The target is an SH3 domain-containing protein from Microbacteriaceae.

Target sequence: MRRATLTHTYQSPTGSPLQLRRGDTVHVGSADHPRPGFEFVLTADGHGWVPTRHLTNDRPAAVIRFAYDTTELDATIGDRITVIVDDPHVGQSWCRTPDGREGWLPRDILG

Starting minibinder sequence: MEEIKISKEELKAMAEYFMRKAEEFDGEVFDNILEKLEKAYEEKGGLTYDEFYELLDKLLDEQ

The two are predicted to dock like this:
Amino acid sequence: MRRATLTHTYQSPTGSPLQLRRGDTVHVGSADHPRPGFEFVLTADGHGWVPTRHLTNDRPAAVIRFAYDTTELDATIGDRITVIVDDPHVGQSWCRTPDGREGWLPRDILG
Amino acid sequence: MEEIKISKEELKAMAEYFMRKAEEFDGEVFDNILEKLEKAYEEKGGLTYDEFYELLDKLLDEQ
Repeated sequence: MRRATLTHTYQSPTGSPLQLRRGDTVHVGSADHPRPGFEFVLTADGHGWVPTRHLTNDRPAAVIRFAYDTTELDATIGDRITVIVDDPHVGQSWCRTPDGREGWLPRDILG
Repeated sequence: MEEIKISKEELKAMAEYFMRKAEEFDGEVFDNILEKLEKAYEEKGGLTYDEFYELLDKLLDEQ
């Protein structure tokens, strides 16, 4: 684990986070604004963006290969955060705030 | 083209993340999978992220 200081304020666009488990079937849908390295998925529990490598190759129905939590953090410039997992392929890191919240942040704002 | 390599510290963190996000976490299963991942890491002199994900996929299927 390492510490980082945010170089920018980040406000996530997400509503309800989606918890995906290995073996879950999802529908790979369309979205207006593609995110490189991600696919937009729909489930009975909601929708979210999932790294392409977490999915089997089948379309439009795919299966989750690796568990994934779509939670994104909101954070303020200058916040000190703990980086737990780095994912350079999609440019995100799973982080923890001092008040104990966990979620993804863009790697390019972690100083 | 060069592939991004995972560090040994990151390999452990990612394996723990994926297994803790599973519906049912089992510490003995985690220890066994981690041991196999670390062995492969040492035998190959490192792993790329692609190699890590493919090996983890295989190991999770074997459980």

All structures and binding effects described here are computed estimates that only experiments could confirm.

What does M to Q at position 14 do? In the starting design, our first template, this methionine sits in the binder's first helix and rests against target V85.

Result: The substitution is predicted to be helpful, and the variant becomes the template. Q14 keeps the V85 contact and hydrogen-bonds to the backbone of target D86, although binder Y17 loses touch with target W104. The gain probably comes from the amide, which can pair with exposed backbone as methionine cannot.

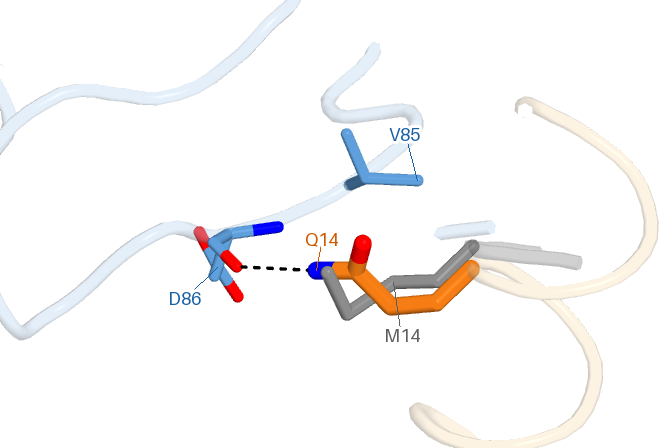
M to Q at position 14 beside target V85 and D86, with the old side chain gray, the new one orange and target residues blue. Each close-up shows one of several predicted models, with close polar atoms joined by dashes; some don't hold up in repeat predictions, and the text doesn't count them.

What happens with E to S at position 2 together with E to Q at position 10? Binder E2, in the opening loop, only grazes target H89. E10, in the first helix, touches target V85 and D86 and hydrogen-bonds to the D86 backbone, close to that residue's negative charge.

Result: The pair is predicted to be helpful, so both are carried forward. S2 still grazes H89. Q10 keeps the glutamate's contacts and adds a hydrogen bond to the target's I84 backbone, while binder Y49 gains one to the D86 backbone. Less negative charge near an acidic stretch may help, but this variant cannot separate the substitutions.

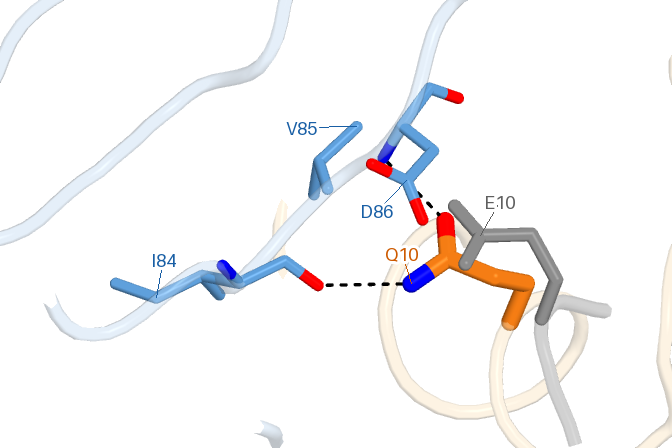
E to Q at position 10, with target I84, V85 and D86.

What if Q goes back to E at position 10 alone? The binder's glutamine lies against target V85 and D86 and bonds to the backbone at I84 and D86.

Result: The reversal is predicted to be harmless, and the template keeps Q10. The I84 bond and binder Y49's bond to D86 disappear, and the like charges are neighbors again. These features evidently matter little, hinting that the previous gain owed something to replacing E2.

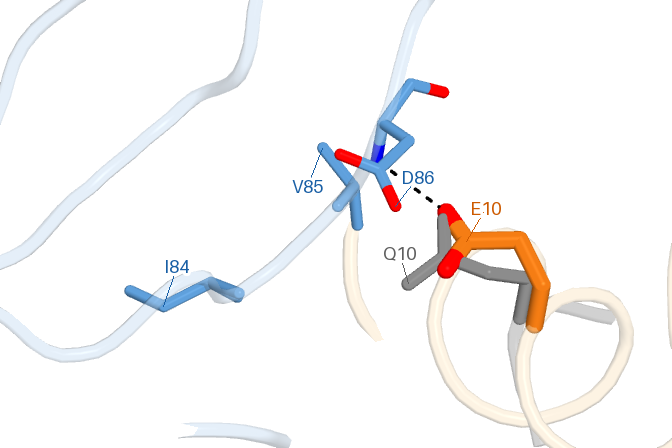
Q to E at position 10, with target I84, V85 and D86.

How does S to A at position 2 fare? This loop serine of the binder just brushes target H89.

Result: The prediction is neutral, and S2 stays. Alanine makes no lasting contact, while binder D50 gains a salt bridge to target R53. The serine hydroxyl seems dispensable.

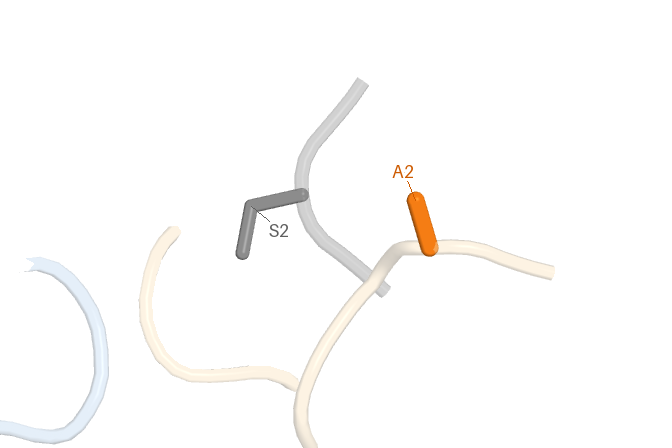
S to A at position 2, with the old binder overlaid on the new pose and no target residue near enough to draw.

Does E to D at position 23 matter? The glutamate, in the loop after the binder's first helix, has only a faint contact with target R21.

Result: This variant is predicted to be harmless and is not adopted. The shorter D23 settles against R21 and forms a salt bridge. It brings no clear benefit, perhaps because water competes well for charges at the edge of an interface.

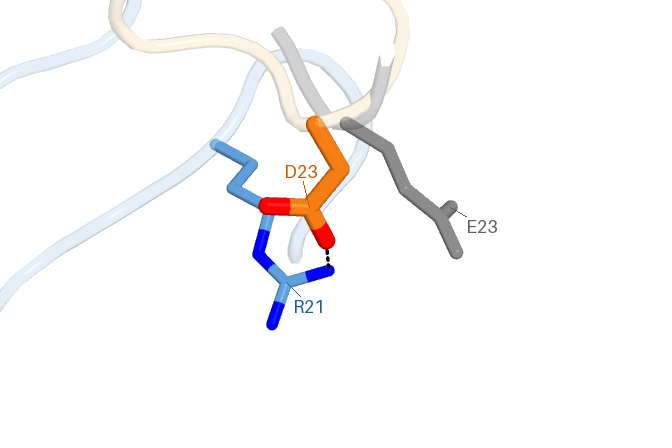
E to D at position 23, with target R21.

What about Q to H at position 10? The template's glutamine touches target V85 and hydrogen-bonds to the I84 and D86 backbone.

Result: Histidine is predicted to be very harmful, so Q10 remains. H10 touches and hydrogen-bonds to D86 but loses I84 and V85. Binder Q14 also loses V85, and both Q14 and Y49 lose their bonds to the D86 backbone. A rigid ring probably cannot fit where the flexible glutamine and glutamate both do, and unsettles its neighbors.

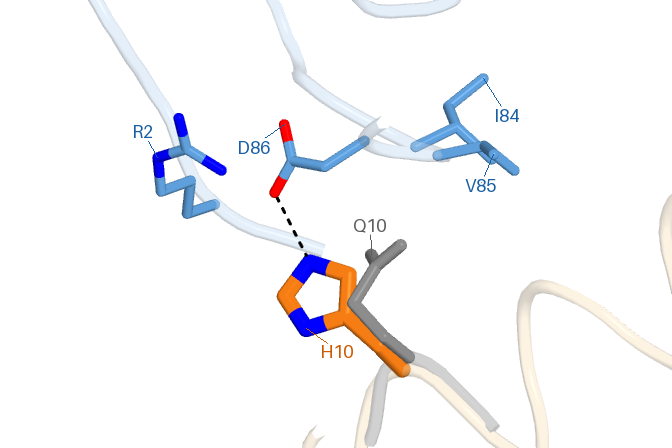
Q to H at position 10, with target R2, I84, V85 and D86.

What follows from S to G at position 2? This removes the binder side chain that skims target H89.

Result: Glycine is predicted to be harmless, and the template is unchanged. Like alanine, it has no stable contact, and the bridge from binder D50 to target R53 appears again. These small residues seem interchangeable here.

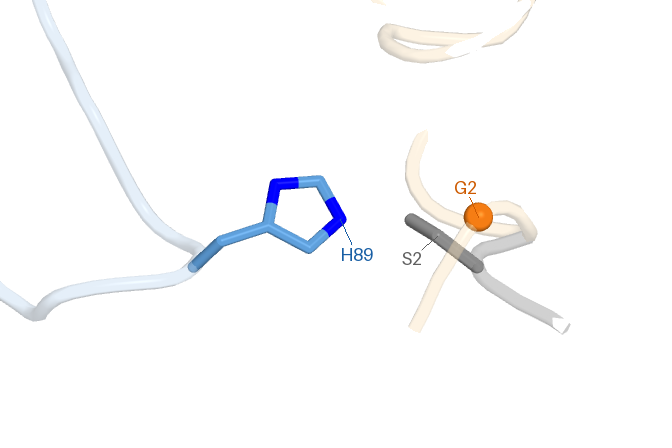
S to G at position 2, with target H89.

What does a charge reversal, E to R at position 23, do? The binder's loop glutamate lies just within reach of target R21.

Result: The computed effect is neutral, and E23 is retained. R23 also hardly meets R21. Since either charge is tolerated, this position probably contributes little.

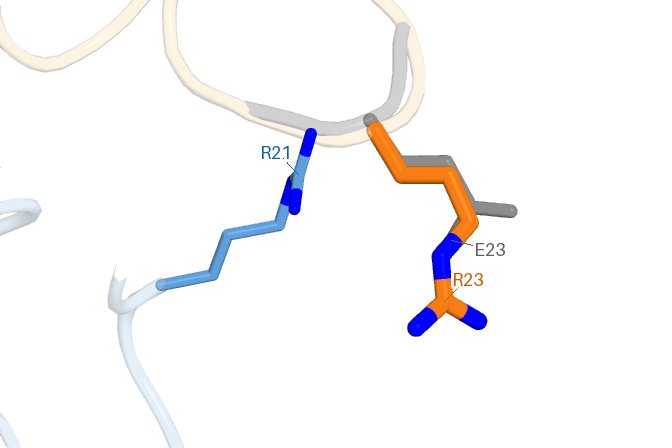
E to R at position 23, with target R21.

How do Y to F at position 49 and D to R at position 57 work together? Both are in the binder's third helix. Y49 rests on target P88 and H89 and bonds to the D86 backbone. D57 forms salt bridges with target R22 and R65, has a backbone hydrogen bond with R22, and touches F66.

Result: The combination is predicted to be strongly harmful and is dropped. F49 keeps the ring contacts but has no hydroxyl to bond with. R57 still touches F66 but loses R22 and brings positive charge against R65. New contacts from binder Y17 to target W104 and binder K21 to target D69 do not compensate. The charge reversal is the likelier cause, since Y49's bond was lost earlier without penalty, but neither substitution is tested alone.

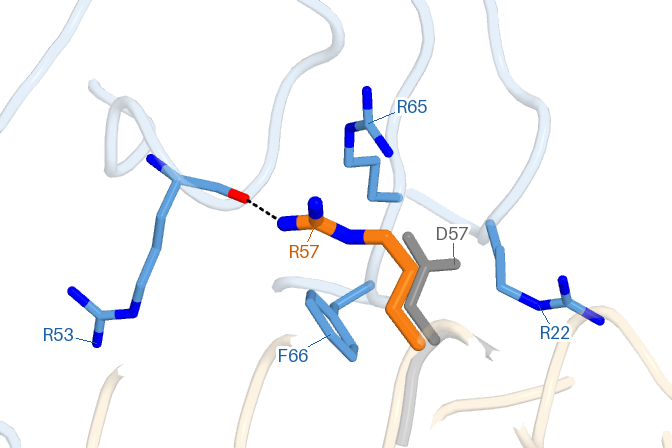
D to R at position 57, with target R22, R53, R65 and F66.

What comes of F to L at position 18? This ring in the binder's first helix lies against target H54 and F66.

Result: Leucine is predicted to be helpful and joins the template. L18 touches only F66, but binder Y17 regains target W104, and binder K21 now lies against target D69 and W94. A smaller hydrophobic side chain may let the helix settle closer to the tryptophans.

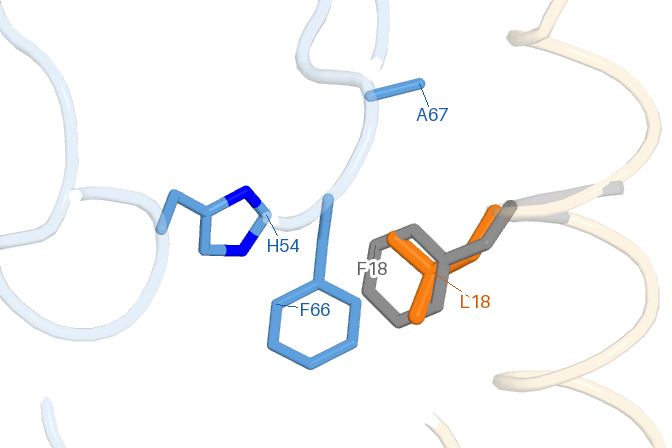
F to L at position 18, with target H54, F66 and A67.

What about D to W at position 57 with L to Q at position 60? Binder D57 pairs with target R22 and R65, and L60, a turn further along the third helix, touches target R22 and F66.

Result: These substitutions are predicted to be very harmful, and neither is kept. W57 contacts R22, R65 and F66 without the salt bridges or hydrogen bond, and polar Q60 reaches only R22. Lost charge pairing and reduced hydrophobic cover could both contribute.

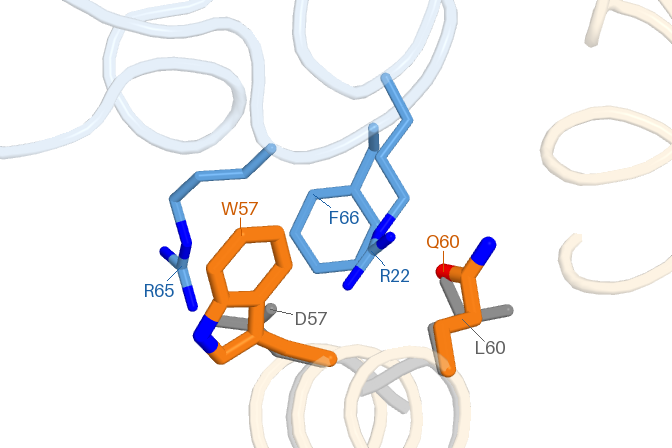
D to W at position 57 and L to Q at position 60, with target R22, R65 and F66.

How does Q to W at position 14 turn out? The binder's glutamine touches target V85 and bonds to the D86 backbone.

Result: Tryptophan is predicted to be harmless, and Q14 stays. W14 preserves both interactions and spreads over target D86, D87 and W104. Its ring NH can donate a hydrogen bond much as the amide does, which may explain the tie. The wider contact adds no evident benefit.

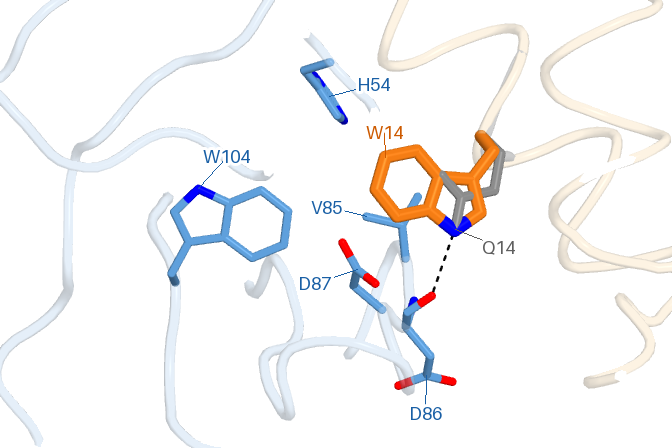
Q to W at position 14, with target H54, V85, D86, D87 and W104.

Does Y to F at position 17 make a difference? This tyrosine in the binder's first helix nestles among target V85, W94 and W104.

Result: The predicted effect is neutral, so the template retains Y17. Phenylalanine makes the same contacts, suggesting that this hydrophobic patch uses the ring more than the hydroxyl.

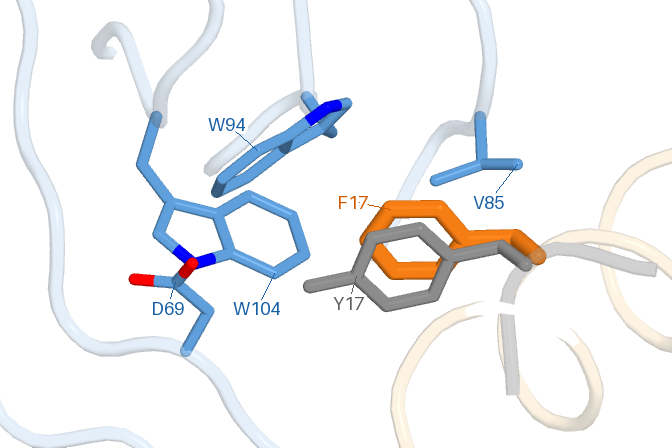
Y to F at position 17, with target D69, V85, W94 and W104.

What happens with K to P at position 21? Late in the binder's first helix, this lysine lies along target W94 and D69 and forms a salt bridge with D69.

Result: Proline is predicted to be harmless but is not carried forward. P21 gives up those contacts and touches target R21. Binder A13 meets target I84, binder Y17 meets target Y68, and binder L18 forms a backbone-to-backbone hydrogen bond with target A67. Binder Q14 and E23 lose target V85 and R21, respectively. Proline often disrupts helices, but here the gains may offset the losses.

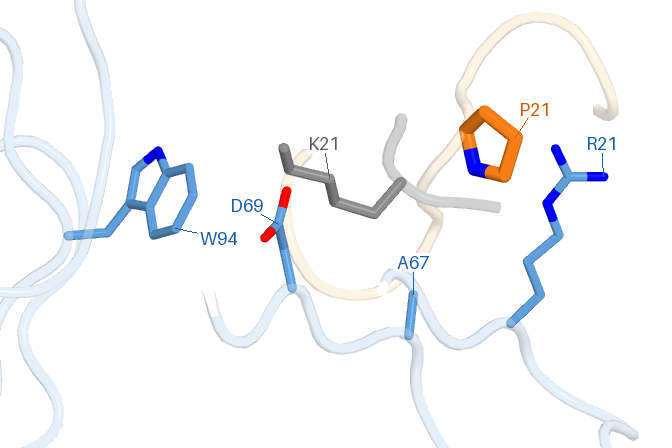
K to P at position 21, with target R21, A67, D69 and W94.

How does L to M at position 60 fare? The leucine, in the binder's third helix, touches target R22 and F66.

Result: This substitution is predicted to be harmful, and L60 stays. M60 contacts only R22, while binder K21 trades target W94 for A67. The flexible, unbranched methionine may fill this space less well than leucine.

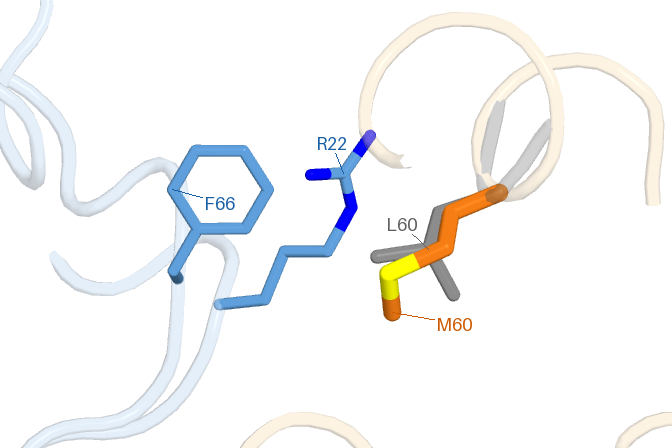
L to M at position 60, with target R22 and F66.

What do D to F at position 57 and L to V at position 60 do together? Binder D57 bridges target R22 and R65, and both original side chains touch F66.

Result: A harmful effect is predicted, and the template stands. F57 lies against target R53, H54, R65 and F66 without salt bridges, while V60 keeps leucine's partners. Binder R20 and E24 gain bridges to target E102 and R22, respectively, and binder A22 reaches F66. Binder Y17, E23 and Y49 lose their links to target W104, R21 and D86, in that order. Losing the aspartate is a plausible cause, though the smaller valine may contribute.

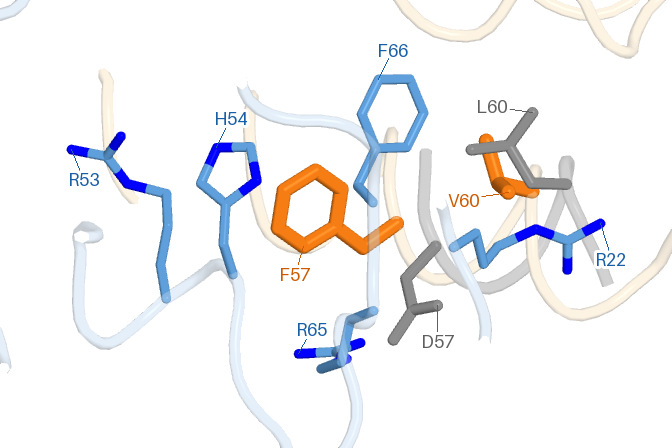
D to F at position 57 and L to V at position 60, with target R22, R53, H54, R65 and F66.

What about Y to F at position 53 with L to F at position 56? In the binder's third helix, Y53 touches target R53 and F66, and L56 also rests on F66.

Result: Together they are predicted to be helpful, and both enter the template. The phenylalanines keep the same partners, while binder Q14 loses its contacts with target V85 and D86. The rings may enclose F66 more snugly, but the contacts alone do not explain the gain, and neither substitution can be credited separately.

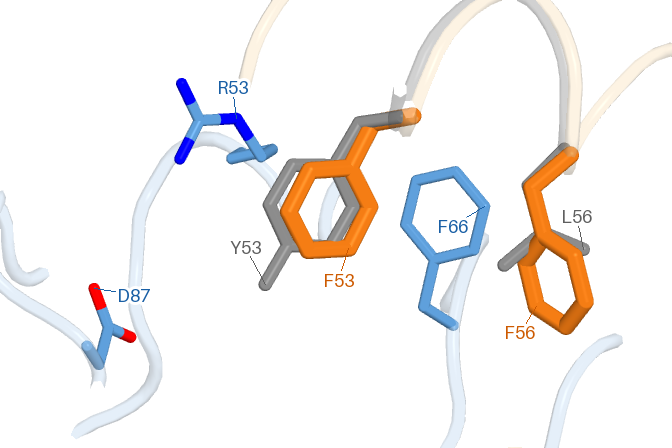
Y to F at position 53 and L to F at position 56, with target R53, F66 and D87.

This variant is the best overall, with a confidently modelled interface and predicted binding far better than the start. It carries S2, Q10, Q14, L18, F53 and F56.

Final sequence: MSEIKISKEQLKAQAEYLMRKAEEFDGEVFDNILEKLEKAYEEKGGLTYDEFFELFDKLLDEQ

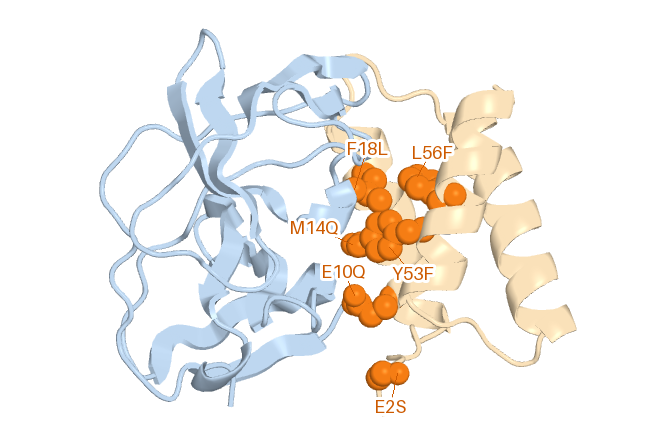
The final complex, with the target pale blue, the binder pale orange and side chains that differ from the start as orange spheres.

For this target, the predictions favor hydrophobic side chains around its F66: leucine at binder position 18 and phenylalanines, tested as a pair, at 53 and 56. They also favor aspartate at 57, facing target R22 and R65, with leucine nearby at 60. Binder D50 and D61 add modelled salt bridges to target R53 and R22.

Elsewhere, the favored binder has an aromatic ring at 17 against target V85, W94 and W104, and glutamine or glutamate at 10 along the target backbone near D86. Glutamine or tryptophan suits 14, although Q14's contacts do not persist in the final model. Binder I4 and Y49 cover target P88 and H89. Position 2 accepts small residues, 23 takes either charge, and 21 tolerates proline.

The predictions argue against histidine at binder position 10, methionine at 60, and positive or aromatic replacements for D57, though those were only tried alongside other substitutions.